Shaping a nanobody against NusB

Our starting design is a nanobody modelled against a largely helical face of NusB, a transcription antitermination protein from Geotoga petraea.

The target: MDISPVREFSFTILFQLNYRELNEEDIEFLIEENSKDAKLDQKSINQSKKYIQDLLSKREEIDNNIKKQLKNWKFERLGFVEKTSLRMGFYELEFKKNVPFKVAIDESIKLTKKYGEEKSIKFVNGLLDRFAKGIYSSNEG

The starting nanobody, numbered sequentially rather than by an antibody scheme: DVQLVESGGGLVQPGGSLRLSCAASESKFLKLDVAWYRQGPGEQRELVAVIQRSGKIWYADSVKGRFTISRDNAKNMVYLLMSNLRPEDTAVYYCNRIIGKPWGQGTQVTVSS

In silico complex, binder last:
């Protein structure tokens, strides 16, 4: 199963931010430290930096949209794999309109398959699909 | 290739203590963030504690102040000392790399009177 290298690296950074306290310097250091072990060229690392920074700048809105699909009281119980996959998927669905919505969903599912539990795949897919239908059905006319 | 194997689980009364061990097979252990996870009956697996390769430590709010993660690099071991245990701490405990499959068999902790 082929996963986008930029998305996969971004996933590993964003996952760690669930247990690391955030500030701007910590994020940059984390990316630099982890890039030494990644087998990515510098162009891909730079693409991941931009992806991560943009996502985090919109994190509150992304999380609120996830909570709406979850009826808020369940958000704190999400595992870090599910939370990270959902953040990336919701981010792309809402803010990366040049990415086909099926690609955004499929890439998040691939990450969930690789790093999460089998039962999480259906859960993540259902939330992403429902959110995408709310966005794209109004635009399809 | 680093394998991490859990041990030290058991039955304990509320308020009691246990120390879980995570044994690594190779010196590559020093290059890993190592985490303890747990999975209670019918629940999703949750991250409990992380010891980063830098030595920095993170705890989930549900265990902060009661659990202590530590590492012994000479022995290639990571430990989870669990104190003041509660029935809700009952779970299979796993150690693993921060983001990783496969999971080991884990070690069962049961807190019951």
């Amino acid at each position: 199963m082929d996963i986008s290298p930029v998305r996969e690296f971004s996933f590993t950074i964003l996952f760690q931010l669930n247990y690391r306290e955030l500030n701007e310097e910590d994020i940059e250091f984390l990316i630099e430290e982890n890039s030494k072990d990644a087998k990515l060229d510098q162009k891909s690392i730079n693409q991941s930096k931009k992806y991560i920074q943009d996502l985090l700048s919109k994190r509150e809105e992304i999380d609120n949209n996830i909570k709406k699909q979850l009826k808020n009281w369940k958000f704190e119980r999400l595992g870090f794999v599910e939370k990270t996959s959902l953040r990336m998927g919701f981010y792309e669905l809402e803010f990366k309109k040049n990415v086909p919505f099926k690609v955004a969903i499929d890439e998040s599912i691939k990450l969930t398959k690789k790093y999460g539990e089998e039962k999480s795949i259906k859960f993540v897919n259902g939330l992403l699909d429902r959110f995408a239908k709310g966005i794209y059905s109004s635009n399809e006319g | 290739d680093v394998q991490l194997v859990e041990s030290g689980g058991g039955l304990v009364q509320p308020g009691g203590s246990l120390r879980l061990s995570c044994a690594a097979s190779e010196s590559k252990f020093l290059k890993l963030d190592v985490a303890w996870y747990r999975q209670g009956p019918g629940e999703q697996r949750e991250l409990v504690a992380v010891i980063q390769r830098s030595g920095k430590i993170w705890y989930a709010d549900s265990v902060k102040g009661r659990f202590t993660i530590s590492r012994d690099n000479a022995k290639n071991m990571v430990y989870l000392l669990m104190s003041n245990l509660r029935p809700e701490d009952t779970a299979v405990y796993y150690c693993n790399r921060i983001i990783g499959k496969p999971w080991g068999q884990g070690t069962q902790v049961t807190v019951s009177s």

The binder gathers D33, V50, Q52, W58 and I98 around the target's Y19, with D33 and Q52 also holding neighbouring R20. In CDR3, I99 lies against target F11, T12, F15 and Y115, while framework residues reach target F80 and E117. All structures and binding effects here are computer predictions, not laboratory measurements.

We begin with V50M and Q52E together, and the candidate ranks far worse than the start. Both original residues rest on target Y19, and Q52 hydrogen-bonds to R20. Glutamate might seem a natural partner for that arginine, but no reliable pose emerges, and we cannot tell which mutation is responsible.

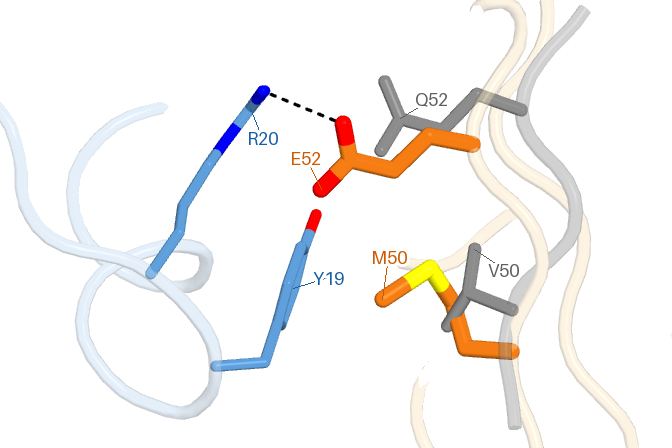
Q52E and V50M near target Y19 and R20, with old side chains gray, new ones orange and target residues blue. The close-ups each come from a single predicted structure, whose polar contacts are dashed; the discussion ignores those that don't recur across predictions.

V50Y alone also ranks far worse. The model can no longer place the binder with confidence, which suggests that the space valine fills beside target Y19 cannot take an aromatic ring.

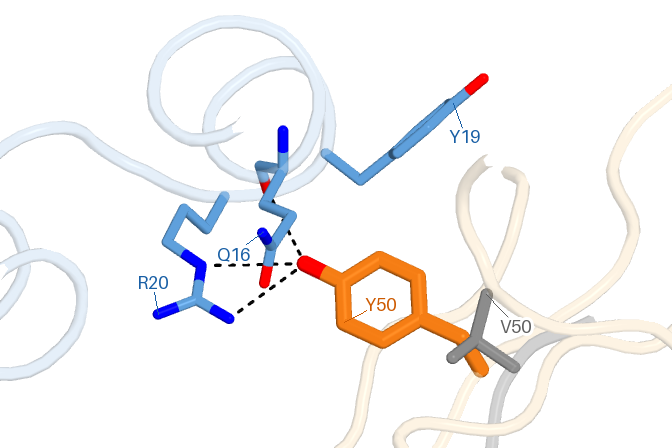
V50Y near target Q16, Y19 and R20.

Pairing Q52S with I99F gives a worse ranking. Serine is probably too short for glutamine's hydrogen bond to target R20, and phenylalanine may crowd isoleucine's site by F11 and F15. With the pose uncertain, both remain conjectures.

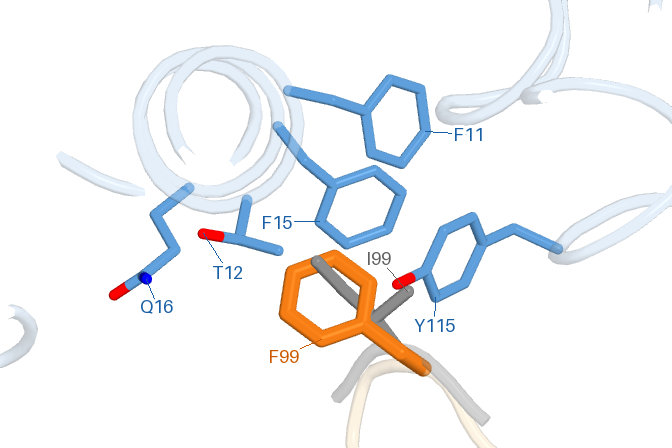
I99F near target F11, T12, F15, Q16 and Y115.

With D33Y, in CDR1, the candidate ranks far worse. Aspartate forms a hydrogen bond to target Y19 and a salt bridge to R20. Tyrosine removes the charge and adds bulk, and either could explain why no trustworthy pose appears.

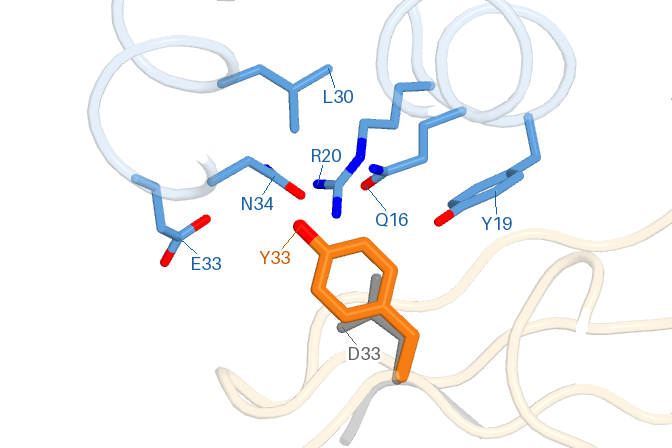
D33Y, overlaid on the earlier pose, near target Q16, Y19 and R20.

Next come V50I and I98V, which together rank better. Position 50 still meets target Y19, and position 98 still meets F15 and Y19, while binder Q52 gains a hydrogen bond to the Y19 backbone. Adding a carbon on one side and removing one on another may seat the tyrosine more comfortably, though neither mutation can claim the credit alone. Both enter the running best.

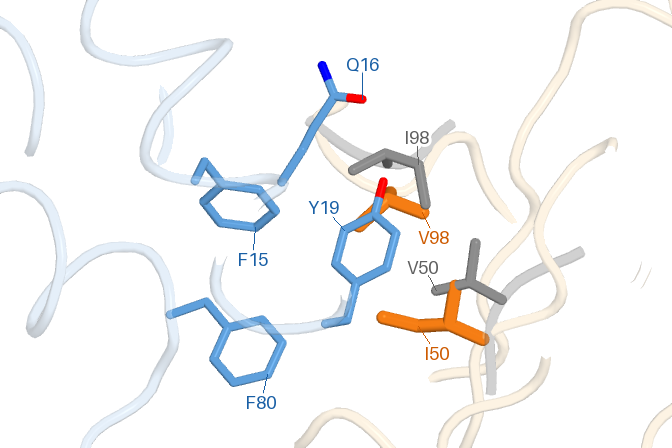
I98V and V50I near target F15, Q16, Y19 and F80.

The combination of I50L and K101Q ranks far worse than that design. Leucine still touches target Y19, but binder D33 stops packing against it. In CDR3, lysine's hydrogen bonds to the backbone of target K113 and G116 give way to glutamine's bond to the K114 backbone. The cost could lie in the altered branching, the lost charge, or both.

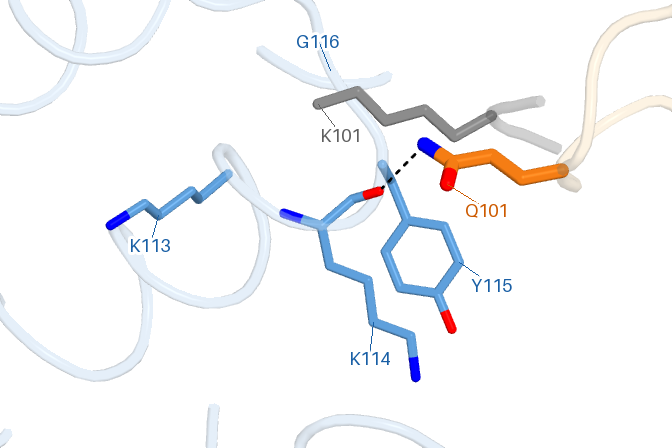
K101Q near target K113, K114, Y115 and G116.

For D33N with V98T, the ranking is far worse. Asparagine keeps none of aspartate's hold on target Y19 and R20. Threonine only grazes F15, where valine sat against both F15 and Y19, and the binder shifts. Both mutations roughly preserve shape, so the likely problem is chemical: a missing charge, a hydroxyl among aromatic rings, or both.

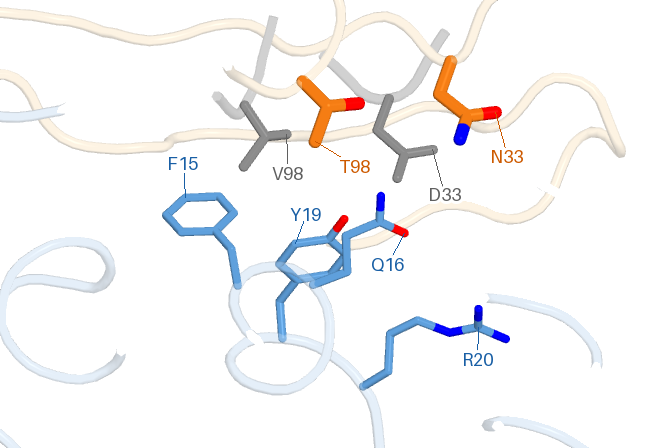
D33N and V98T near target F15, Q16, Y19 and R20.

Q52L, in CDR2, ranks worse. Leucine still lies against target Y19 and R20 but cannot make glutamine's hydrogen bonds to them, and binder D33 also loses its bond and packing with Y19. Filling this space is apparently not enough without the polar links.

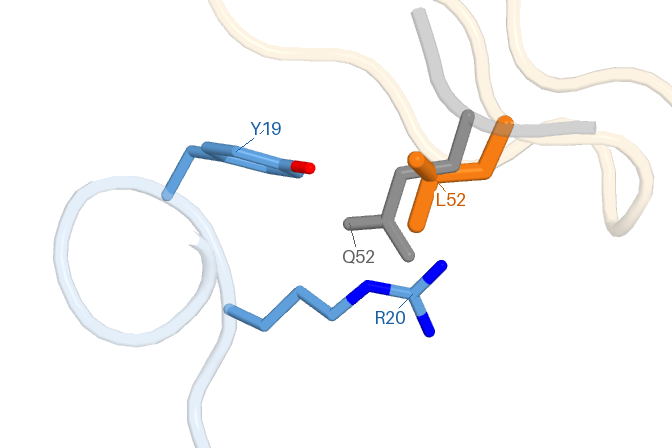
Q52L near target Y19 and R20.

Turning to CDR1, K28S ranks better and joins the running best. Neither lysine nor serine makes a lasting contact with the target. Elsewhere, binder K101 gains packing and a salt bridge with target D37, although binder D1 also approaches that like charge. The benefit seems indirect, and the contacts at position 28 do not explain it.

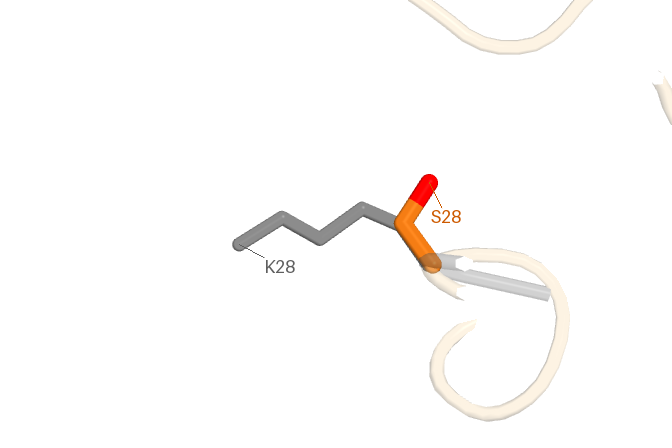
K28S, with the old binder overlaid on the new pose and no target residue near enough to draw.

R97V yields a candidate that ranks worse. This CDR3 arginine only brushes target E33, N34 and D37, and valine has no stable contact at all. The binder moves, and its Q52 gains packing on R20 but loses the bond to the Y19 backbone. Arginine may help to position the binder despite its light touch.

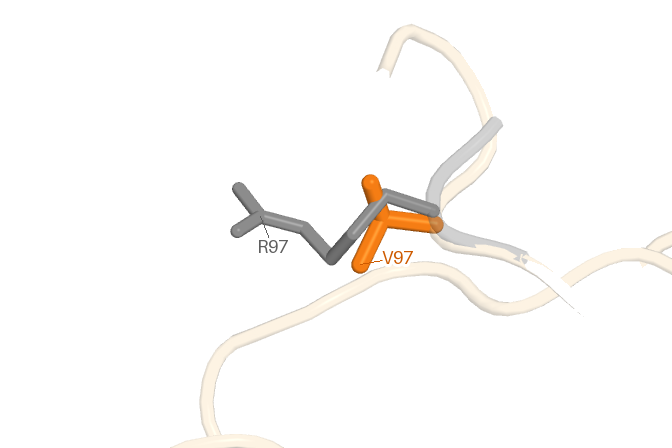
R97V, with the old binder overlaid on the new pose and no target residue within drawing range.

Lengthening the binder's acid with D33E makes the design rank worse. Glutamate keeps the hydrogen bond to target Y19 and the salt bridge to R20, but no longer packs against Y19. Other contacts rearrange, with binder I99 leaving target F11. The same charge on a longer arm seems to fit less well.

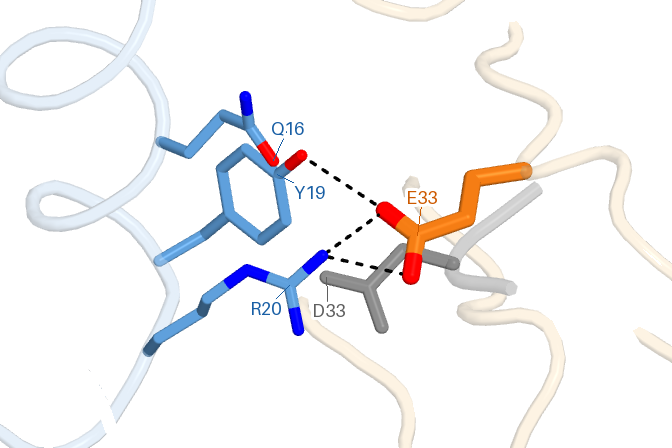
D33E near target Q16, Y19 and R20.

When D33Y is combined with I50K, the result ranks far worse, with no dependable pose. The acid that pairs with target R20 is gone, and a positive charge replaces hydrocarbon beside Y19. Since D33Y was already damaging by itself, we learn little about the lysine.

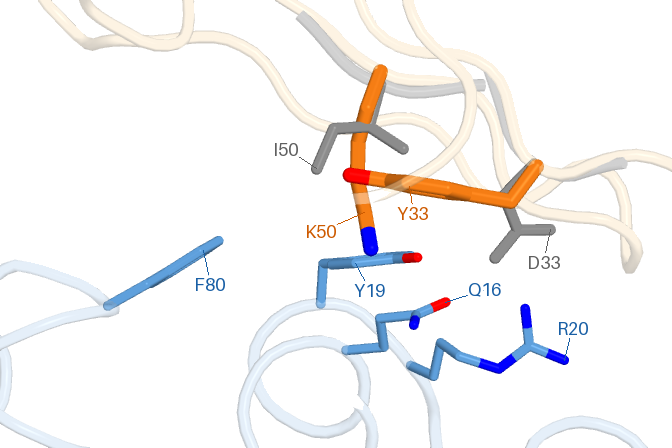
D33Y and I50K, overlaid on the earlier pose, near target Y19, R20 and F80.

K31R, another CDR1 mutation, ranks worse. Lysine leans on target F29 and E33, despite the nearby positive charge of K36. Arginine makes no persistent contact, and binder K101 loses its hold on target D37. Perhaps the broader tip cannot settle where lysine does.

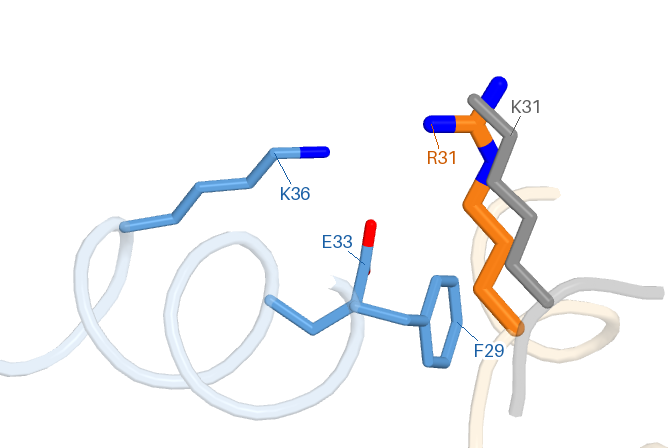
K31R near target F29, E33 and K36.

With I99K, the ranking is far worse. Isoleucine here touches target F11, T12, F15, Q16 and Y115, whereas lysine retains only T12 and Y115. Binder K101 again lets go of target D37. A charged side chain appears poorly suited to this aromatic patch.

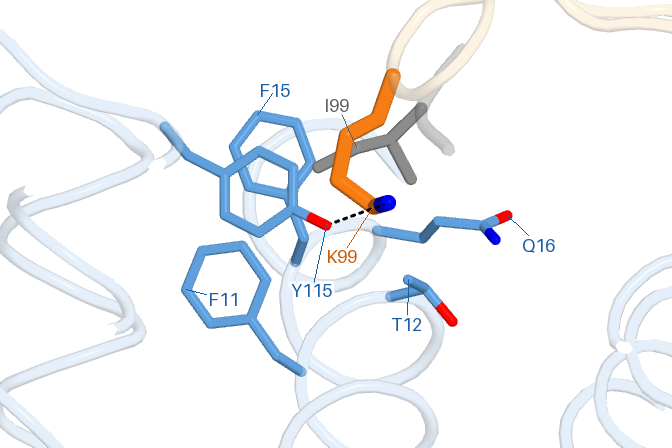
I99K near target F11, T12, F15, Q16 and Y115.

R97K and V98L together rank far worse. Lysine loses arginine's faint contacts with target E33, N34 and D37, while leucine meets F15, Q16 and Y19 just as valine does. Peripheral packing on target F29 and D37 also falls away. These modest changes neither explain so large a drop nor single out one mutation.

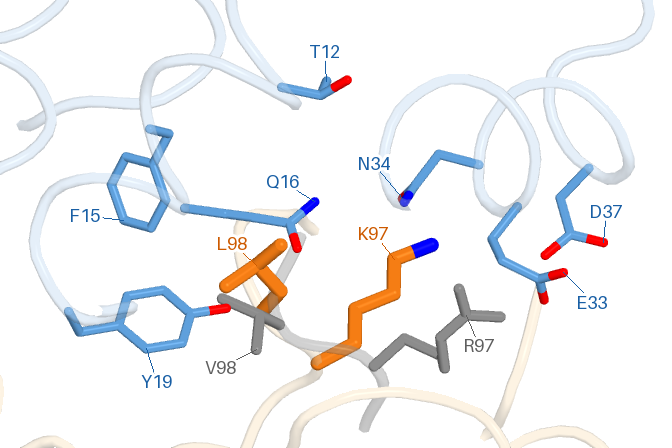
V98L and R97K near target F15, Y19, E33, N34 and D37.

I99L ranks better and becomes the running best. Leucine keeps target F11, T12, F15 and Y115 but gives up Q16. The binder shifts, so that its Q52 packs on target R20 and its K101 bonds to the K114 backbone. Binder R53 leaves target F29, while binder D1 and K31 move away from like charges. Leucine's shape may allow a better overall seating.

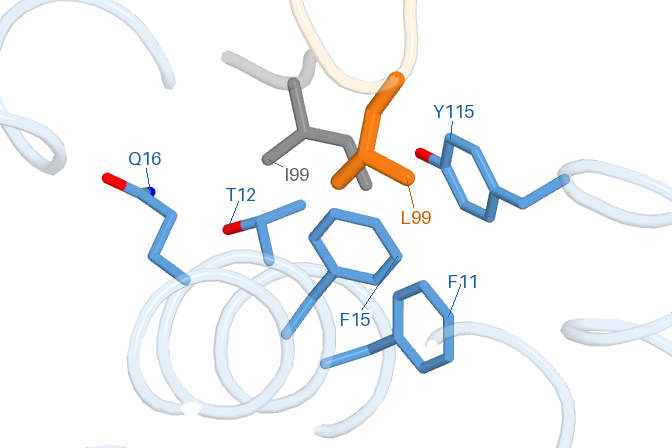
I99L near target F11, T12, F15, Q16 and Y115.

The best design overall therefore carries K28S, V50I, I98V and I99L. It ranks far better than the start, and its interface is predicted with confidence.

Its sequence: DVQLVESGGGLVQPGGSLRLSCAASESSFLKLDVAWYRQGPGEQRELVAIIQRSGKIWYADSVKGRFTISRDNAKNMVYLLMSNLRPEDTAVYYCNRVLGKPWGQGTQVTVSS

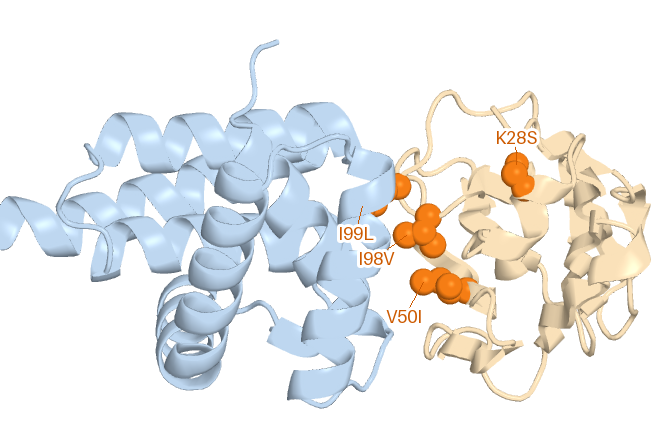
The final complex, with the target pale blue, the binder pale orange and side chains that differ from the start as orange spheres.

So what does this target want? The predictions favor a close fit around its Y19 and R20. The binder supplies a short acid at 33, a hydrogen-bonding glutamine at 52, and compact, branched hydrocarbons at 50 and 98, with isoleucine and valine the best pair tried. The target's patch of F11, T12, F15 and Y115 favors an aliphatic residue at binder position 99, preferably leucine. Binder L47 and W58 cover target F80, and R53 pairs with target E33, though these positions go untested.

At the binder's edges, the predictions favor serine at 28 and keeping K31, R97 and, less certainly, K101. They argue against tyrosine at 33 or 50, a longer acid at 33, leucine at 52 and lysine at 99. Even conservative swaps can lower predicted binding here, so the shape of a side chain deserves as much attention as its charge.